# Shaping a minibinder for a clan AA aspartic protease

The target, a clan AA aspartic protease from a Chloroflexota bacterium, or possibly one domain of it: MDGVMSAIREPVVPLGLFGGTSVRFVDAVIDTAFTGWLTLPPEIVADMGLRSAGVRHGALADGREVAFDSYYVTVMLDGDPHRVIAQVAPPPALAGMELFDGYVICIEDSPGGAVTIRPS

The starting design, a helical minibinder of 92 residues: MSKKKLFKKMKKLEKKALKQAKKDGESKKTIKLIEDFIEFLNKYIDDGEPIDIKKLKSYLKQLADAIKDDDKLVELLDKLSALIYFAIIKDN

The two are predicted to dock like this:
Amino acid sequence: MDGVMSAIREPVVPLGLFGGTSVRFVDAVIDTAFTGWLTLPPEIVADMGLRSAGVRHGALADGREVAFDSYYVTVMLDGDPHRVIAQVAPPPALAGMELFDGYVICIEDSPGGAVTIRPS
Amino acid sequence: MSKKKLFKKMKKLEKKALKQAKKDGESKKTIKLIEDFIEFLNKYIDDGEPIDIKKLKSYLKQLADAIKDDDKLVELLDKLSALIYFAIIKDN
């Protein structure tokens, strides 16, 4: 898989997303600080009609619980379909470390630099 | 991925989907729908007949409605549809 460093030095990778009758392509930012699979804007989730994977609760620093919506989506990684869980969040879509388990991510850290994702 | 390996994966998922539908006790109507869908796909895989996108989406809609409560089967058919779309995109 191949991506590119953006003008603002974010590593961007194009992802094919599949669910129900829908196919969608998104540019996702690779985020090494995000340990899940994927985040998606709510309009993409709604447009694709993805199946709910449930609501999860997390605690805020003051003890309040926050609910976040989760959805199943199939992501094509290097010709292999993977069913993952996407969390709803504002753009941009984020690609987390769980998505790339077993891959080597190589980043040329300059605008227009190469981003490569290869099996380890 | 080579097209031969991609088609092999599709065939494997077709077999798994039909087996799972029978295991889950899906209706005779639903099993027939899956069989018809597999036959449609195999014209592309085996015979090289181009996929009619309109007909593909119609099958996927009918399947989604028929199996919405069968999560394991939904997963298998979503993976199969991902491979189909990927193959179609590479052909163009």

The site spans several target strands and their loops. It offers nonpolar side chains (F18, V23, F25, M76, P81), a loop at G20 and T21, and the charged R51, D80 and R83. The binder meets it mainly through helix 4, with help from helices 1 and 3.

Every structure and binding outcome here comes from a prediction, and none has been measured. Each step applies one or more swaps to the parent, the best design so far.

## The acidic residues of helix 4

Problem: What does D78Q do in the binder's helix 4?

Solution: Predicted binding is sharply reduced. Binder D78 only grazes target G19, G20 and T74, yet with glutamine the model cannot place the binder reliably. Such light contacts do not explain the loss, though the missing charge may matter.

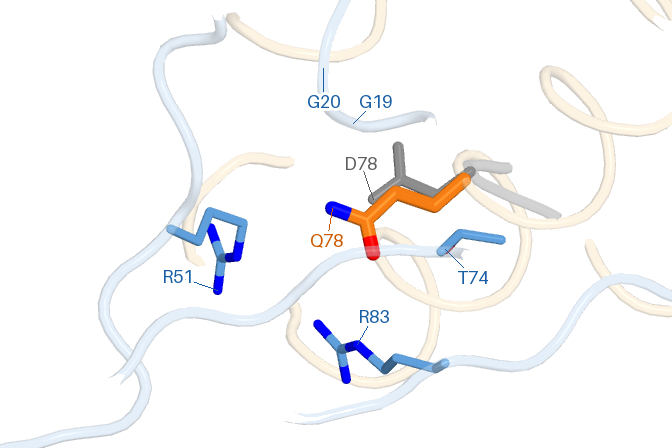
D78Q laid onto the parent's pose near target G19, G20, R51, T74 and R83, with the old side chain gray, the new one orange and target residues blue. Throughout, dashed lines are the polar contacts of just the one model drawn; the text goes by what most predictions agree on, which may be fewer bonds.

Problem: How does D71Y, earlier in the same helix, fare?

Solution: The calculation strongly disfavors it. Binder D71 forms salt bridges with target R51 and R83, while tyrosine finds no lasting partner. Target R83 also trades binder E75 for binder D78, which apparently cannot make up for the lost charge pairing.

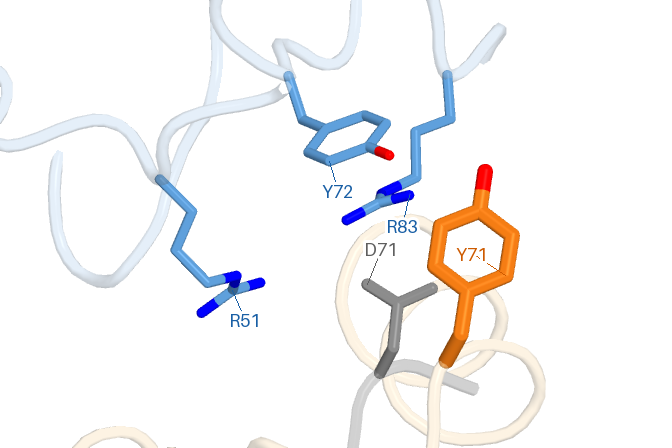
D71Y beside target R51, Y72 and R83.

Problem: What follows from E75Q, one turn along?

Solution: It is predicted to destabilize the complex severely. Binder E75 lies against target R83 and forms a salt bridge with it, but with glutamine the pose becomes uncertain. The amide is similar in size, which points to charge as the important feature.

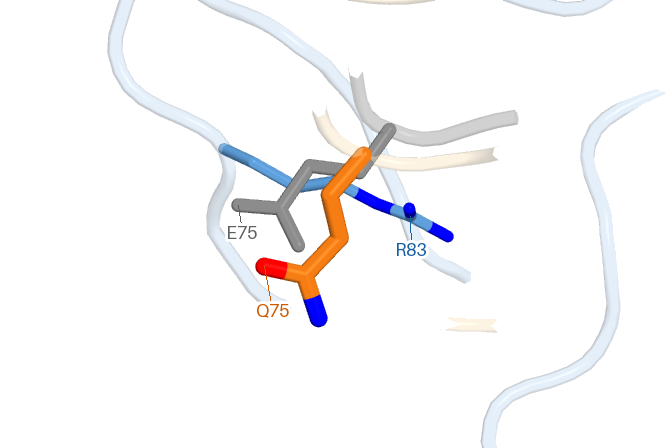
E75Q with target R83.

## Along the face of helix 4

Problem: What happens with S81G, midway along the helix?

Solution: Predicted binding is improved, and this design becomes the parent. Binder S81 has no regular partner, whereas glycine brushes target F18, and binder L60 and D78 now settle against that ring too. Glycine usually costs a helix some stability, but here removing the side chain may allow a closer approach.

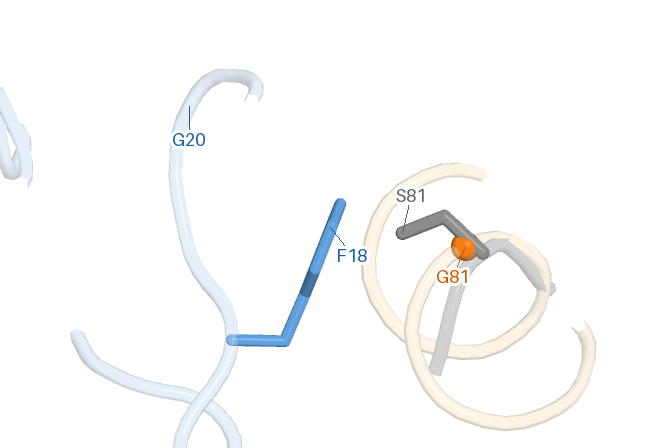
S81G near target F18 and G20.

Problem: How does K79M+A82Y compare with the new parent?

Solution: It is far inferior by the score. Methionine keeps binder K79's contact with target P81. Binder A82 rests on target F18, while tyrosine spreads over target G16, L17, F18, T74, V75 and M76 and hydrogen bonds to the G16 backbone. Crowding is possible, but this step cannot separate the swaps.

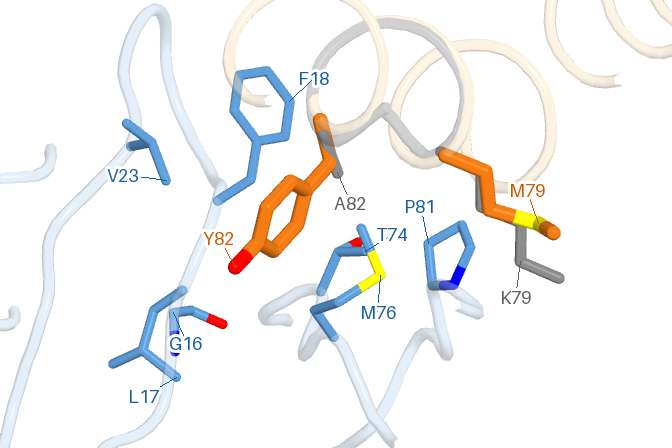
K79M+A82Y among target G16, L17, F18, V23, T74, M76 and P81.

Problem: What is the effect of Y85E, later in helix 4?

Solution: It is predicted to weaken binding greatly. Binder Y85 covers target F18 and V23, and glutamate retains only F18. Binder L60 and D78 also leave that ring, and target R83 switches from binder D71 to D78. A carboxylate is probably a poor cover for this nonpolar patch.

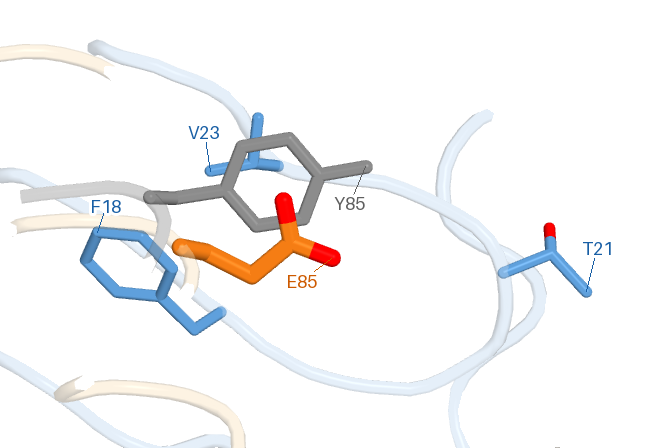
Y85E with target F18, T21 and V23.

Problem: What does the charge reversal E75R bring?

Solution: The calculation disfavors it heavily. Arginine still lies against target R83, but like charges now meet where binder E75 made a salt bridge. Binder D78 pairs with that target arginine without rescuing the design. Together with E75Q, this suggests the position needs a negative charge.

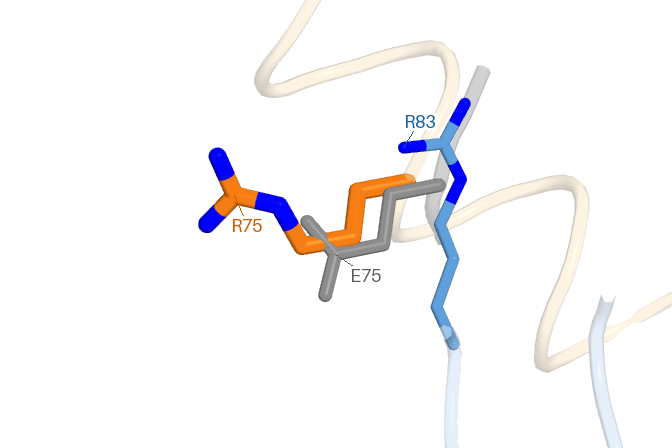
E75R next to target R83.

Problem: How does G81D+L83M play out in mid-helix?

Solution: Predicted binding is greatly reduced. In the parent, binder G81 skims target F18 and binder L83 sits against target P81; the variant has no dependable pose. Aspartate may fill the space that glycine opened, though methionine could also be responsible.

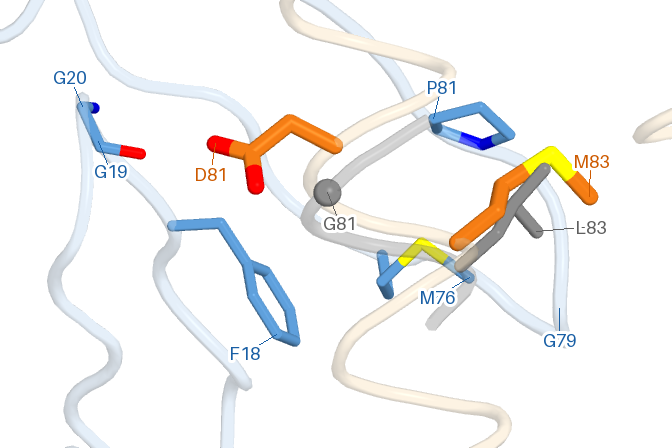
G81D+L83M near target F18, G19, G20, M76, G79 and P81.

Problem: What does A82Y do on its own?

Solution: It is predicted to destabilize the complex substantially. Alanine meets just target F18, while tyrosine also reaches target G16, L17, V23, T74, V75, M76 and P81, with hydrogen bonds to the G16 and L17 backbone. Binder K57 and Y85 gain contacts too. These additions do not explain the loss, but the bulky ring may strain the fit.

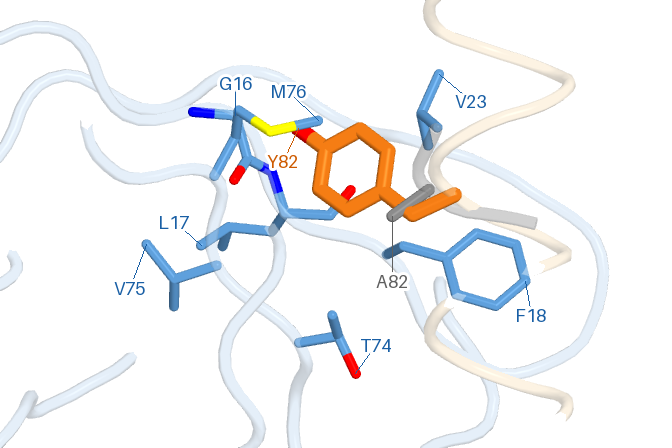
A82Y among target G16, L17, F18, V23, T74, V75 and M76.

Problem: Where does F86Q, late in helix 4, leave the design?

Solution: It is much inferior by the score. Glutamine touches target M76 as phenylalanine does, but a polar amide likely suits methionine less well. Elsewhere, binder D78 leaves target F18 and replaces binder D71 at target R83, while binder K57 reaches target T21.

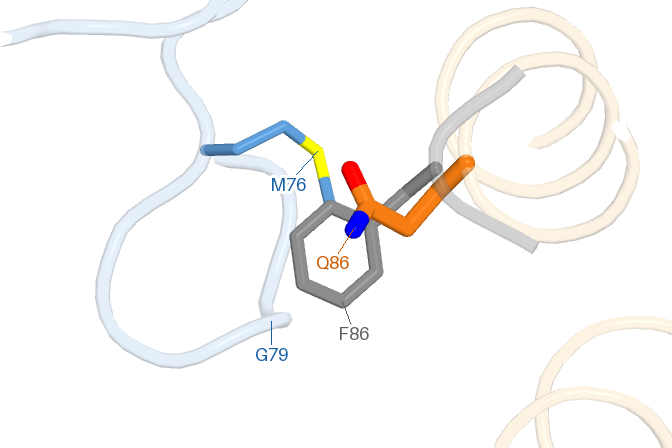
F86Q beside target M76 and G79.

## Around target F18 and the arginines

Problem: How does the nonpolar swap D78L perform?

Solution: Predicted binding is reduced by a wide margin. In the current parent, binder D78 leans on target F18, seemingly a natural partner for leucine. Yet the variant yields no trustworthy pose, suggesting that aspartate supplies more than surface contact.

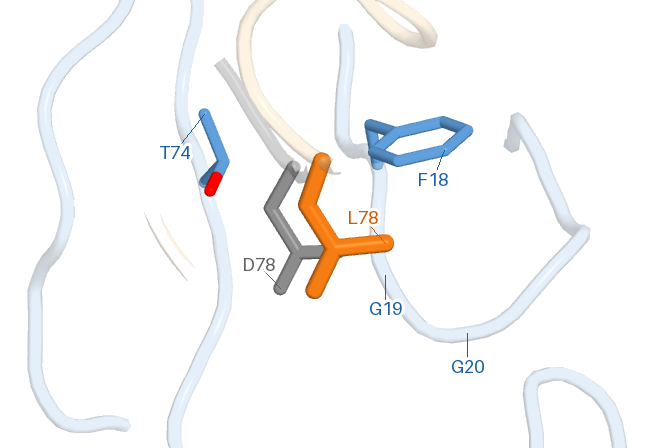
D78L laid onto the parent's pose near target F18, G19, G20 and T74.

Problem: What comes of D71H+I89E, at opposite ends of helix 4?

Solution: The pair is strongly disfavored by the calculation. Histidine loses binder D71's salt bridges to target R51 and R83, although binder D78 picks up the latter. Glutamate keeps binder I89's contact with target F25 but puts a charge against an aromatic ring. The first change echoes D71Y, yet either could contribute.

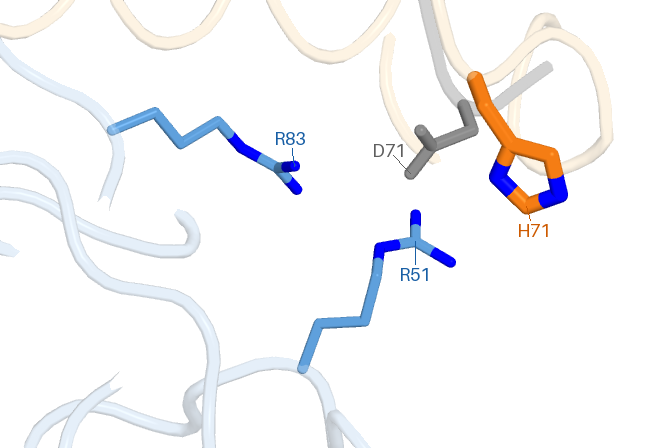
D71H with target R51 and R83.

Problem: What about D78T, a small polar replacement?

Solution: It is predicted to weaken binding markedly. Binder D78 rests against target F18, while threonine leaves the binder's placement unresolved. Like glutamine and leucine, it lacks a negative charge, which may be useful this close to the target's arginines.

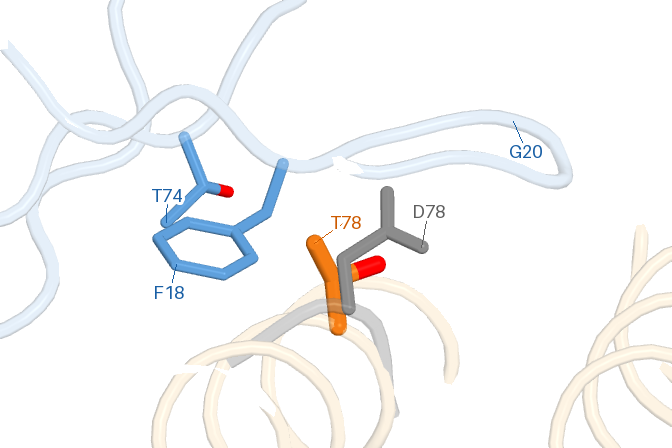
D78T near target F18, G20 and T74.

Problem: How does K61F+D78G, spanning helices 3 and 4, compare?

Solution: Predicted binding is steeply reduced. The parent's K61 glances off target T21 and its D78 meets target F18, but the variant has no credible pose. This fits the other replacements of binder D78, although K61F's share is unknown.

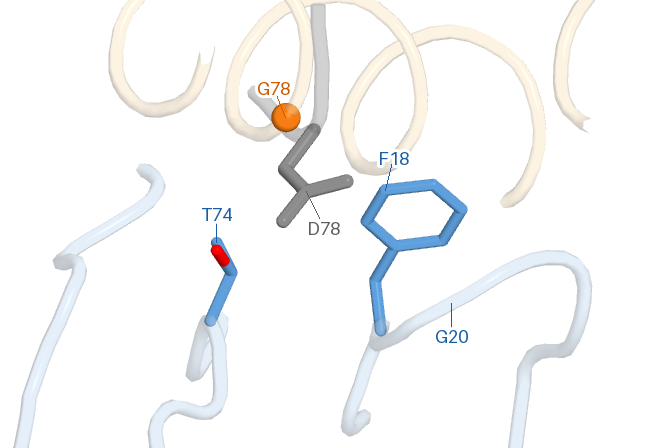
D78G near target F18, G20 and T74.

Problem: What does L60E do in helix 3?

Solution: It is predicted to destabilize the complex considerably. Binder L60 nestles against target F18 and T21, which glutamate only brushes. Binder D71 loses its salt bridges, and binder D78 shifts from target F18 to R83. Leucine's nonpolar contact may help seat the whole binder.

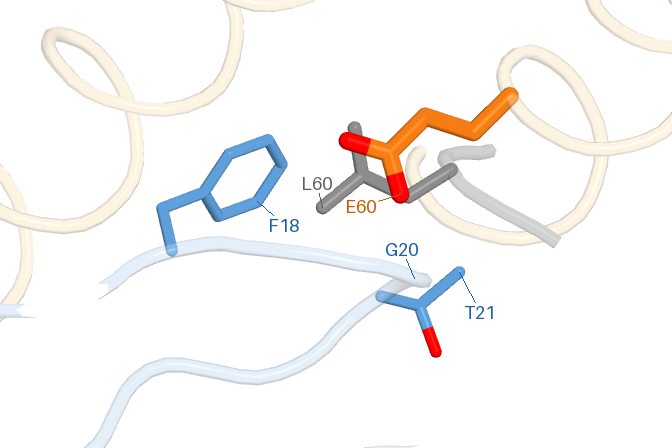
L60E beside target F18, G20 and T21.

## The edges of the interface

Problem: What results from L6Y+V74Y, in helices 1 and 4?

Solution: The calculation favors the pair, and both swaps are carried forward. Binder L6 has no consistent contact, while Y6 just reaches target M76 and G79. Binder V74 skims target R51 and R83, whereas Y74 lies against R51, a common pairing of ring and arginine. Binder K57 and Y85 also gain target T21, and binder I89 gains target V23. Longer reach may help, but neither swap can be credited alone.

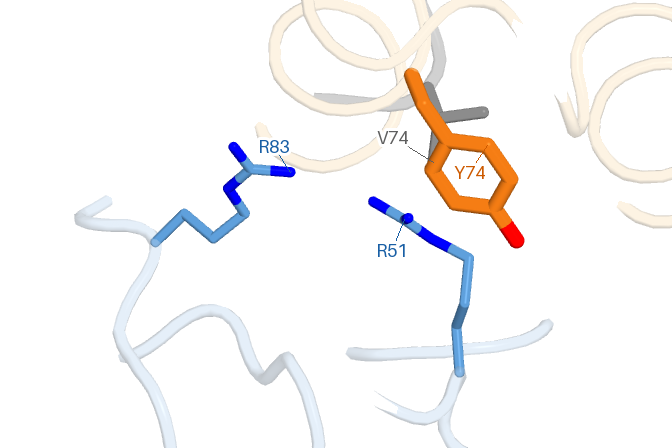
V74Y with target R51 and R83.

Problem: What happens when L83A shortens a helix 4 side chain?

Solution: The result is far inferior by the score. Binder L83 rests on target P81, which alanine no longer reaches, and binder I89 loses target V23. Leucine's bulk probably fills a gap over the nonpolar proline ring.

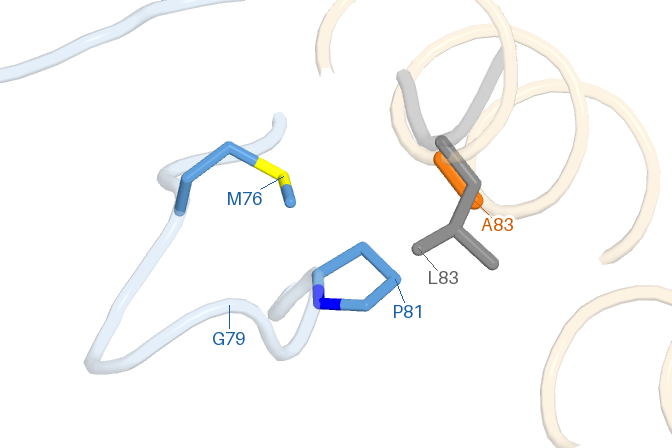
L83A near target M76, G79 and P81.

Problem: What does A64N change in helix 3?

Solution: It is predicted to strengthen binding, and the swap is kept. Binder A64 makes no persistent contact, while asparagine hydrogen bonds to the backbone of target G20. Glycine leaves its backbone accessible, which likely suits a short polar side chain.

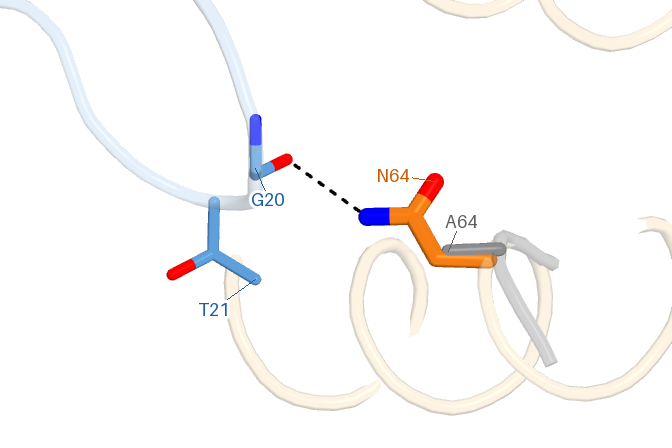
A64N beside target G20 and T21.

## The whole interface

The best design carries L6Y+A64N+V74Y+S81G. It has a confidently modelled interface, and its predicted binding is greatly improved over the start.

Its sequence: MSKKKYFKKMKKLEKKALKQAKKDGESKKTIKLIEDFIEFLNKYIDDGEPIDIKKLKSYLKQLNDAIKDDDKLYELLDKLGALIYFAIIKDN

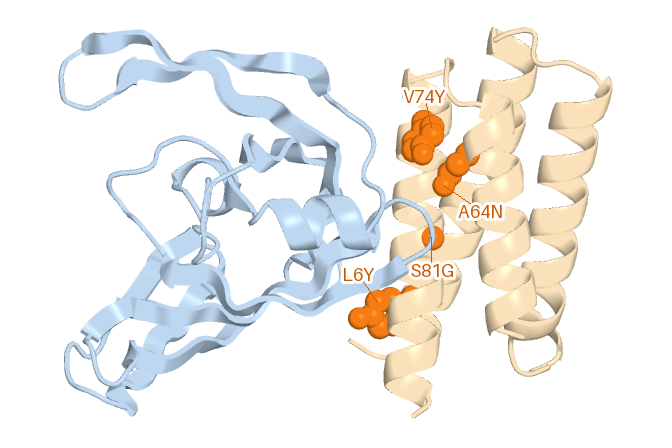
The final complex, with the target pale blue, the binder pale orange and side chains that differ from the start as orange spheres.

The predictions favor acidic side chains at binder 71 and 75, facing target R51 and R83. They also favor aspartate at binder 78, although its contacts do not fully explain why.

Over the nonpolar surface, they favor leucine at binder 60 and tyrosine at 85 around target F18, leucine at 83 on target P81, and phenylalanine at 86 against target M76. Binder 81 and 82 fare best small, as glycine and alanine. At the edges, the calculation favors asparagine at binder 64 for the target's G20 backbone, and tyrosines at binder 6 and 74, tested only together.

By these predictions, a designer should avoid removing or reversing the acidic charges, putting polar groups in place of the nonpolar contacts, shrinking binder L83, or adding a bulky ring at binder 82, however many contacts it offers.